The target is Lipoprotein from Pseudomonas: MRHPVIPPKRFVRPPSCEGQFKVSVNRQPLEVSSLLGRLTLRPELSQAPSHWIWKIIADGKVGHKRTSIGLFFDKDLEPGTYNLLGNERIKVVYNESPHWQSVIYHSAHFQAGAFTLLEADLQSQRLRGTFSFSITAVDFQVTDGTFDVHCK

The starting minibinder: MKLDMNDPDFIYILAEMSDAVKLAVKRKYPDKDVSIRSARFDGERITVTLELNGRELEASANNLRDLVLEVMRVLDAN

In silico complex, binder last:
Amino acid sequence: MRHPVIPPKRFVRPPSCEGQFKVSVNRQPLEVSSLLGRLTLRPELSQAPSHWIWKIIADGKVGHKRTSIGLFFDKDLEPGTYNLLGNERIKVVYNESPHWQSVIYHSAHFQAGAFTLLEADLQSQRLRGTFSFSITAVDFQVTDGTFDVHCK
Amino acid sequence: MKLDMNDPDFIYILAEMSDAVKLAVKRKYPDKDVSIRSARFDGERITVTLELNGRELEASANNLRDLVLEVMRVLDAN
């Protein structure tokens, strides 16, 4: 039996972002209820040097399915358009939470995907860009992804 | 690395665990055509779904180290 624990009020809450995060999953919109973003330090492996990444996590629903999408990319990624397939500087994660489980698909397993970074400004904390991807084996078409967020 | 579904970084951490599995597989089995199709967490156990030569395989454990070992056991058996 699975019992996700809803934490009580806690020591630190991640900062929320203001702005917009829009995307369609199989032509249905993600109805965003929570948008999180920040610059964070994440080790890739326990013995590997840490590196800074931008993190944007949009949580909500597609239809009746609890769904979240995470965009994670190196702090110093320059504006431009990138292929998501085999990209070690950008990770995109699609998450569904059916039946109190969490199932993820991430950009290492996409059949097609693109990420355009239009702006990532350390001083203003503004992150802006677009994305799309597909996972053919499970018939996911994720289209018209856009984000324009200000992290606080 | 312990997973908590209430952690706002949960999906990143699970994806990082999945990538660590992929890296370990590439190191030990460089000639196998292995990819990870998905990962899931049920509150206790992490399960990765692998693809090997078009076949779908699964491995589960409750921590990353044991997950890597279980993936290797599954791959050695196939």
């Amino acid at each position: 039996m699975r019992h996700p624990v809803i934490p009580p009020k806690r020591f630190v809450r991640p900062p929320s972002c203001e702005g917009q995060f829009k995307v369609s999953v199989n032509r249905q919109p993600l109805e965003v209820s929570s948008l999180l973003g920040r610059l964070t330090l994440r080790p890739e492996l326990s013995q590997a040097p840490s590196h800074w990444i931008w993190k944007i996590i949009a949580d909500g629903k597609v239809g009746h399915k609890r769904t979240s999408i995470g965009l994670f990319f190196d702090k110093d990624l320059e504006p431009g358009t990138y292929n998501l397939l085999g990209n070690e500087r950008i990770k995109v994660v699609y998450n569904e939470s059916p039946h109190w489980q969490s199932v993820i698909y991430h950009s290492a397993h996409f059949q097609a995907g693109a990420f355009t970074l239009l702006e990532a400004d350390l001083q203003s904390q503004r992150l802006r860009g677009t994305f799309s991807f597909s996972i053919t084996a499970v018939d996911f078409q994720v289209t018209d992804g856009t984000f324009d967020v200000h992290c606080k | 690395m312990k997973l908590d579904m209430n952690d706002p970084d949960f999906i990143y951490i699970l994806a990082e665990m999945s990538d660590a599995v992929k890296l370990a597989v590439k190191r030990k089995y460089p000639d196998k055509d292995v990819s990870i199709r998905s990962a899931r967490f049920d509150g206790e156990r992490i399960t990765v779904t692998l693809e090997l030569n078009g076949r779908e395989l699964e491995a589960s454990a409750n921590n990353l180290r044991d997950l890597v070992l279980e993936v290797m056991r599954v791959l050695d058996a196939n």

All structures and binding effects described here are predicted by computation, and none is measured.

## Variant 1: F41M

Problem: What happens when F41M replaces a ring on the binder's first strand with a flexible chain?

Solution: Predicted affinity is lower. Both residues make the same backbone hydrogen bond with target S102, so the contacts do not explain the drop. The starting design remains the current lead.

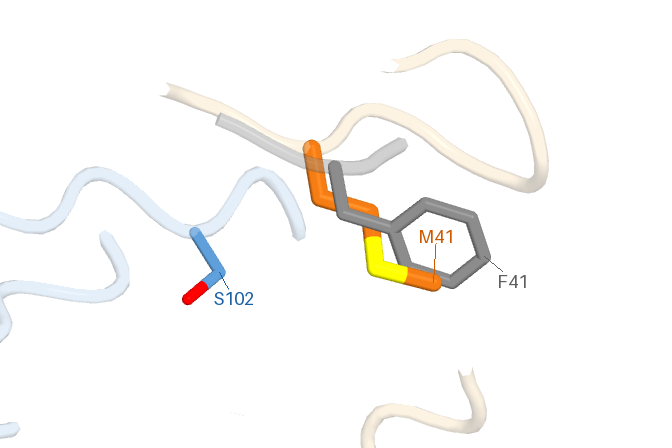
F41M beside target S102, with the old side chain gray, the new one orange and the target blue. Here and below, any dashes link polar atoms that lie close in one sampled model; the text counts only contacts that most of the models share.

## Variant 2: D42I

Problem: One position along, how does D42I, trading an acid for a branched hydrophobic residue, fare?

Solution: It is predicted to bind more weakly. Either residue rests against target Q101, but contacts shift elsewhere. Binder M5 and I11 find new partners, while I11, E16 and S18 lose their links to target I104, K91 and H106, respectively. The losses may outweigh the gains.

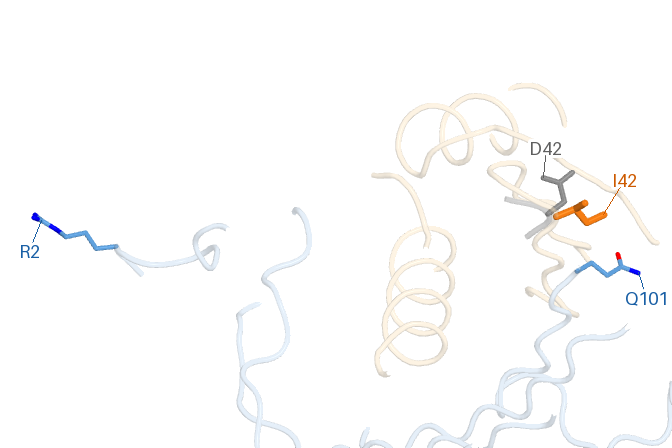
D42I with target R2 and Q101.

## Variant 3: S38P

Problem: What does S38P, a proline within that strand, do?

Solution: It lowers predicted affinity. Proline keeps serine's contact with target Y105 and adds H109, but binder I36 and A39 stop nestling against target H109 and I104. Proline restricts the backbone and lacks an amide hydrogen, so it may distort the strand.

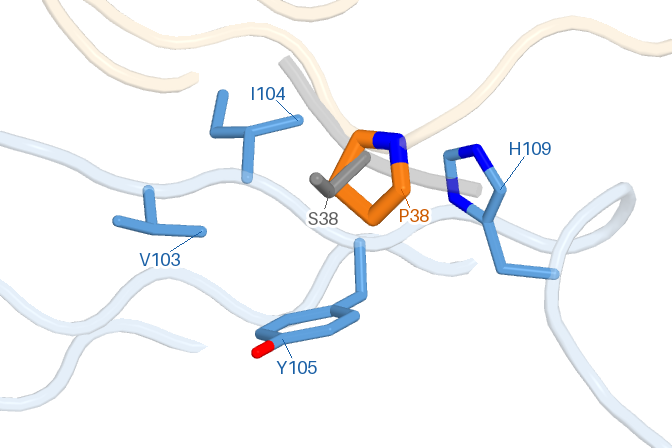
S38P among target V103, I104, Y105 and H109.

## Variant 4: I11Q/R40K

Problem: I11Q/R40K makes a position on the binder's first helix polar and swaps positive residues on its strand. What follows?

Solution: The variant is predicted to bind much more weakly, and cannot be placed reliably on the target. In the current lead, I11 sits among target I57, F72, V93, N95 and I104, while R40 touches target V103. Glutamine probably suits that largely hydrophobic patch poorly, though neither mutation is tested alone.

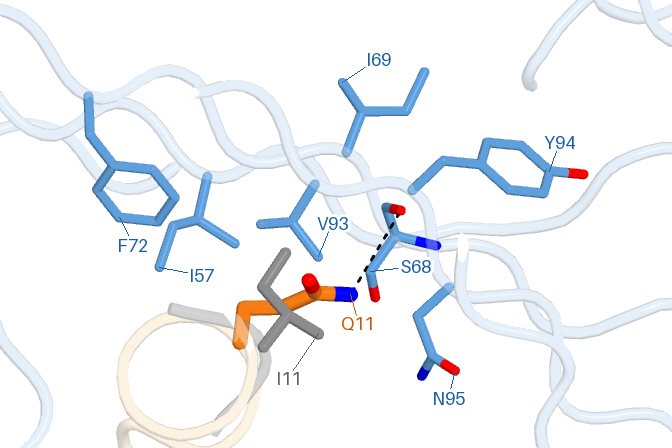
I11Q among target I57, S68, I69, F72, V93, Y94 and N95.

## Variant 5: A20V

Problem: Does enlarging a helix side chain with A20V matter?

Solution: Predicted affinity is about the same. Alanine only grazes target L45, and valine makes fuller contact with that loop residue to no evident benefit. The mutation is not kept.

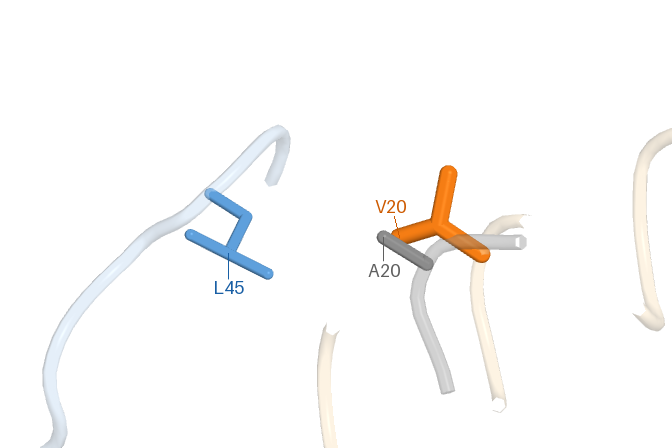
A20V beside target L45.

## Variant 6: Y12R

Problem: How does the target respond to Y12R, which turns a helix aromatic into a positive residue?

Solution: Predicted affinity is far lower, with no dependable model of the complex. Tyrosine lies against target R42, I53, F72 and K91. Arginine plausibly sacrifices the ring's packing while bringing like charges together.

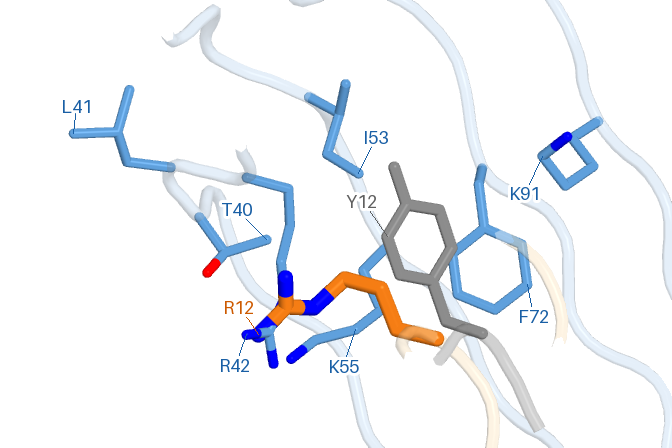
Y12R laid onto the current lead's pose, with target T40, L41, R42, I53, K55, F72 and K91.

## Variant 7: S18D

Problem: What if S18D puts an acid on the helix?

Solution: The variant is predicted to bind more weakly. Serine hydrogen-bonds to target H106, whereas aspartate only brushes H106 and H109. Binder E16 also loses its salt bridge to target K91, while binder D19 gains one to target R42. The added charge may be unsettling this neighborhood.

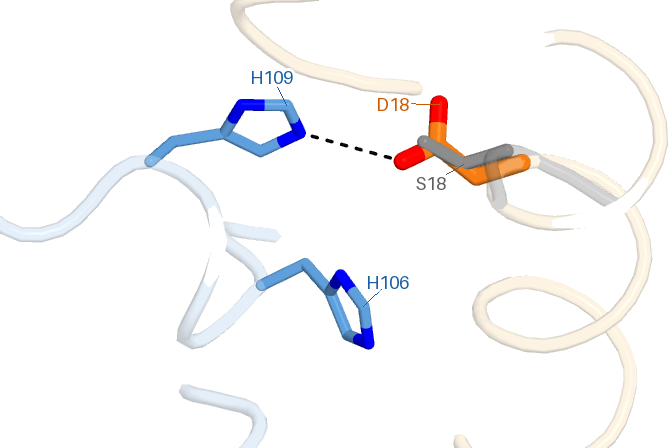
S18D near target H106 and H109.

## Variant 8: E16Q

Problem: What comes of removing a helix charge with E16Q?

Solution: Predicted affinity hardly changes, and the current lead stays. The salt bridge to target K91 becomes a hydrogen bond, and glutamine also touches target E44, which may compensate.

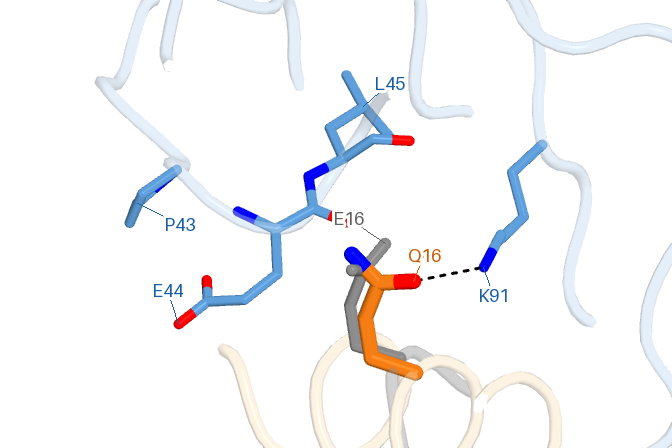
E16Q with target P43, E44, L45 and K91.

## Variant 9: R37Q

Problem: And if R37Q removes a charge from the strand?

Solution: The variant is predicted to bind about equally well and is not adopted. A backbone hydrogen bond to target H109 gives way to glancing contact with Y105 and H109, and binder D9 loses its salt bridge to target R38. Neither link appears decisive.

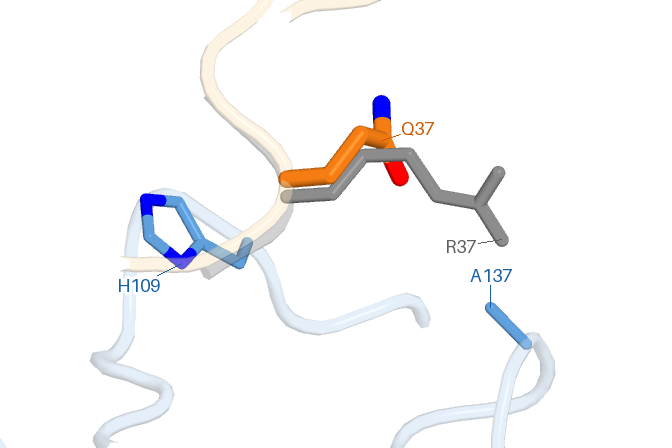
R37Q near target H109 and A137.

## Variant 10: F10A

Problem: Early in the helix, F10A trims a ring to a methyl group. What is the effect?

Solution: Predicted affinity is lower. Phenylalanine leans on target S102, while alanine makes no lasting target contact. Binder M5 also leaves target Q101, although binder N6 gains a hydrogen bond to target R66. Position 10 seems to need enough reach to meet the target.

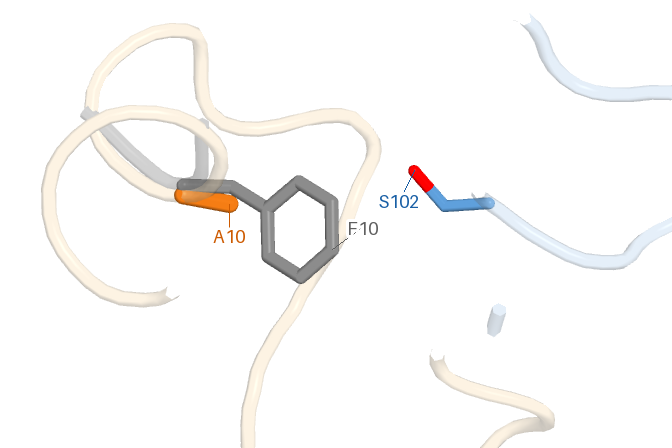
F10A beside target S102.

## Variant 11: N6M/I11K

Problem: How does N6M/I11K fare, with methionine in a binder loop and lysine in the helix?

Solution: It is predicted to bind far more weakly, and no trustworthy bound arrangement emerges. N6 has no stable target contact in the current lead, whereas I11 fills the hydrophobic patch. Burying a charge there is the likelier cause, echoing I11Q, but again the mutations are not separated.

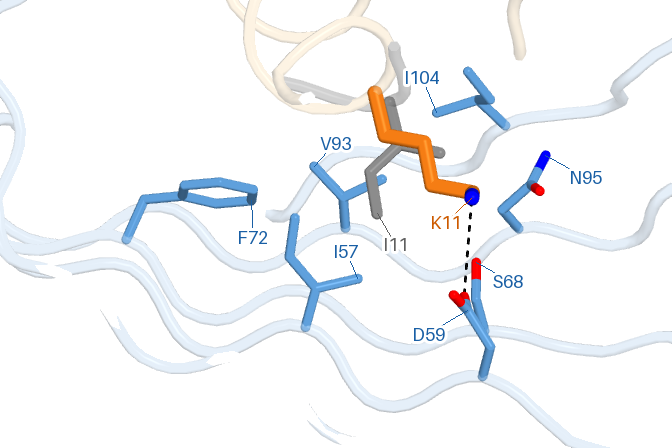
I11K among target I57, D59, S68, F72, V93, N95 and I104.

## Variant 12: F10H

Problem: What does a smaller, polar ring on the helix, F10H, do?

Solution: This variant is predicted to bind much more tightly and becomes the current lead. Histidine preserves phenylalanine's packing against target S102 and adds a hydrogen bond to it. Together with F10A, this suggests that the site rewards a ring that can both reach the serine and bond with it.

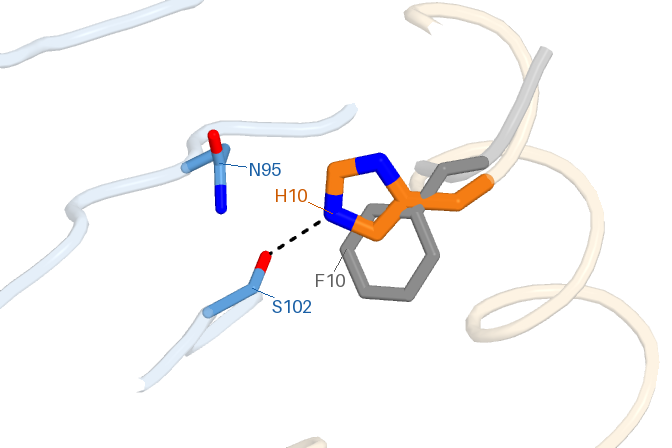
F10H with target N95 and S102.

## Variant 13: S38A

Problem: Does taking a hydroxyl off the strand with S38A change anything?

Solution: Predicted affinity is level with the current lead's, so serine stays. Both residues contact target Y105. The hydroxyl looks dispensable, which supports a backbone explanation for the proline result.

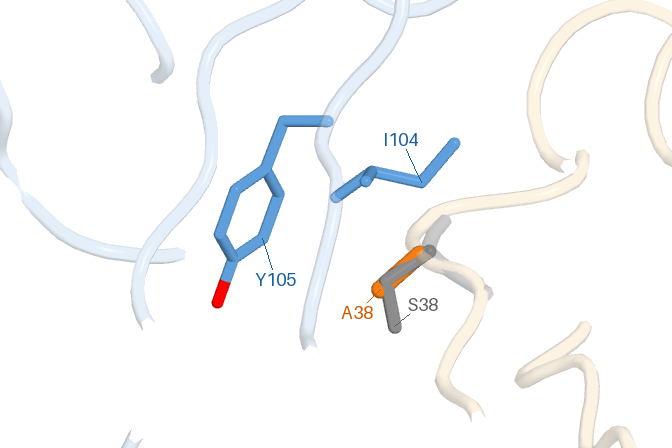
S38A beside target I104 and Y105.

## Variant 14: S18L

Problem: What happens when S18L makes this helix position hydrophobic?

Solution: The variant is predicted to bind about as tightly and is not kept. Leucine trades the hydrogen bond to target H106 for packing against I104 and H106. Binder M5 gains contact with target W100, and binder R40 loses a hydrogen bond to target Q101. Serine's bond seems replaceable, so the trouble with S18D is more probably its charge.

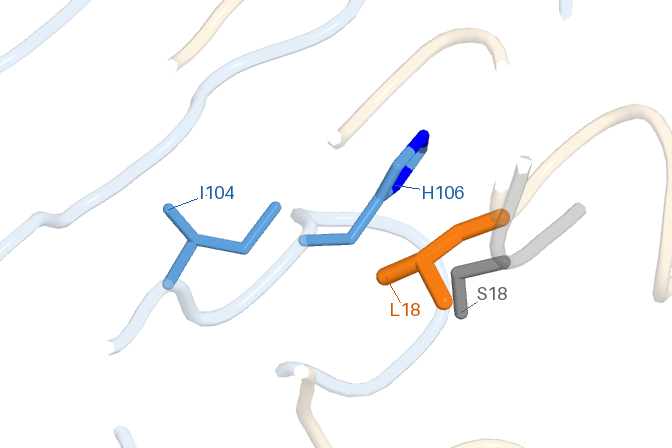
S18L beside target I104 and H106.

## Variant 15: A15S/D42A

Problem: A15S/D42A adds a hydroxyl to the helix and removes an acid from the strand. What results?

Solution: Predicted affinity is higher, and both mutations join F10H in the current lead. Position 15 moves from touching target H106 to touching and hydrogen-bonding with K91. Binder A42 settles against target Q101, where aspartate only skims W100 and Q101. Among other shifts, binder M5 gains a backbone hydrogen bond to target R66, and binder S18 loses its bond to target H106. Neither mutation can be credited alone.

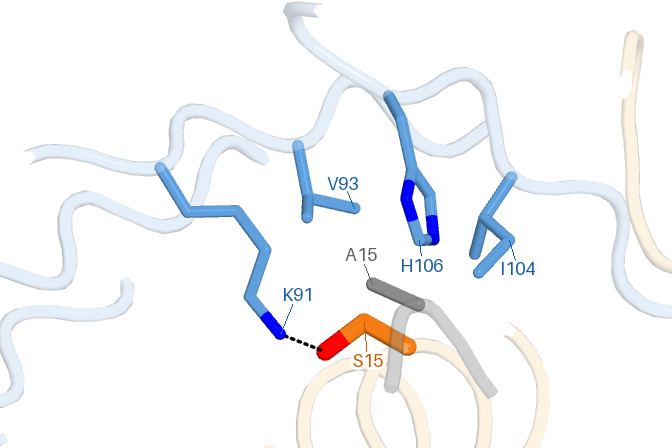
A15S among target K91, V93, I104 and H106.

## Variant 16: Y12R

Problem: How does Y12R behave in this altered helix?

Solution: It is again predicted to bind much more weakly, leaving its placement uncertain. Tyrosine now lies against target I53, K55 and F72, still a hydrophobic and positive setting that probably disfavors arginine.

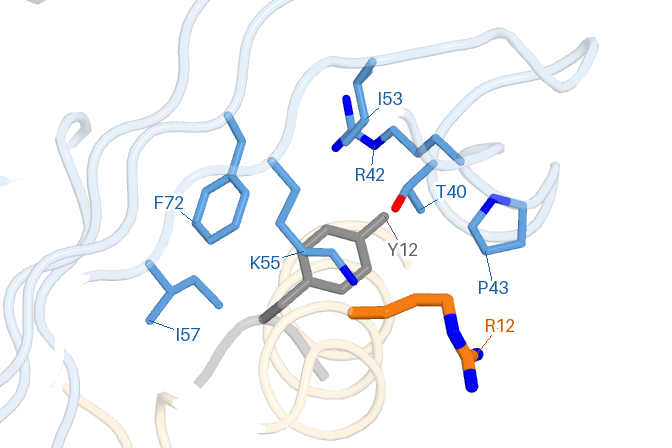
Y12R laid onto the current lead's pose, with target T40, R42, P43, I53, K55, I57 and F72.

## Variant 17: Y12K/F41V

Problem: What about Y12K/F41V, which replaces a ring on both helix and strand?

Solution: Predicted affinity is much lower, and the complex is too uncertain to show new contacts. Lysine removes the ring beside target I53, K55 and F72, while valine alters the residue whose backbone pairs with target S102. Y12R casts suspicion on lysine, but F41M suggests that valine could contribute too.

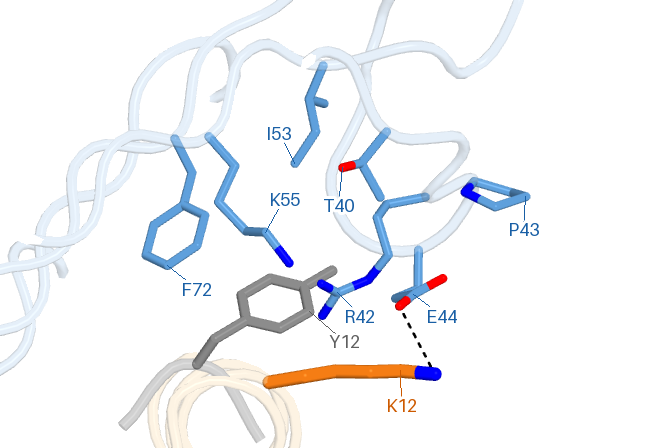
Y12K among target T40, R42, P43, E44, I53, K55 and F72.

## Variant 18: K22R

Problem: Farther along the helix, does K22R, exchanging one positive residue for another, matter?

Solution: The variant is predicted to bind more tightly and becomes the current lead. Lysine scarcely reaches target A108, whereas arginine, with its broad charged tip, forms a salt bridge with target E88. This apparently outweighs like charges approaching each other: binder R22 with target K91, and binder D19 with target E88. Binder S15 also loses its contacts with target K91, and binder I11 leaves target I104.

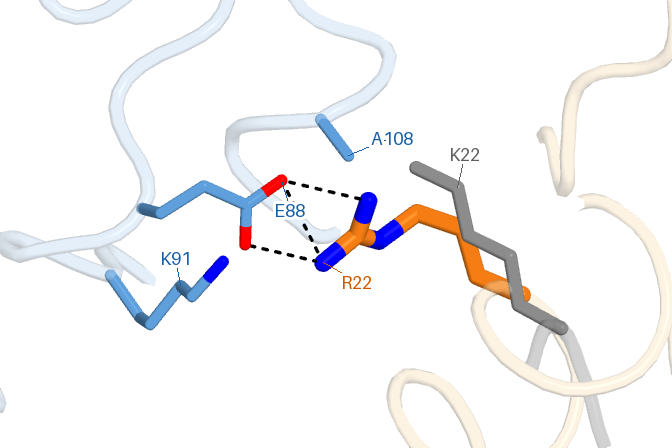
K22R with target E88, K91 and A108.

## The resulting design

The best design overall carries F10H/A15S/K22R/D42A and is predicted to bind much more tightly than the start: MKLDMNDPDHIYILSEMSDAVRLAVKRKYPDKDVSIRSARFAGERITVTLELNGRELEASANNLRDLVLEVMRVLDAN

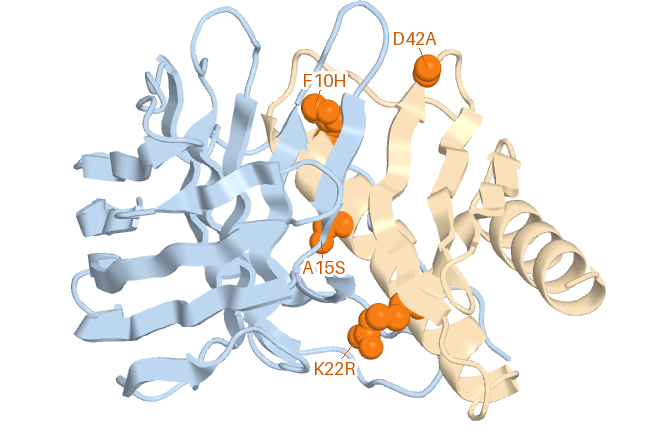
The final complex, with the target pale blue, the binder pale orange and the mutated side chains as orange spheres.

## What this target wants

The predictions favor a binder that presents a helix and a strand together. On the helix, they favor hydrophobic I11 against target I57, V93 and N95, and aromatic Y12 against target I53, K55 and F72. Histidine at position 10, both touching and hydrogen-bonding with target S102, gives the largest predicted gain. Arginine at 22 reaches target E88, while the binder's acidic D9, E16 and D19 meet the positive target residues K55, R42 and K91.

On the strand, the backbones of A39 and F41 pair with target I104 and S102, and phenylalanine is preferred to methionine at 41. Serine at 15 and alanine at 42 are favored as a pair. There is some latitude at binder positions 16, 18, 20, 37 and 38, but the predictions argue against aspartate at 18 and proline at 38. They also disfavor alanine at 10, isoleucine at 42, a positive charge at 12 and, judging from paired mutations, a polar or charged residue at 11.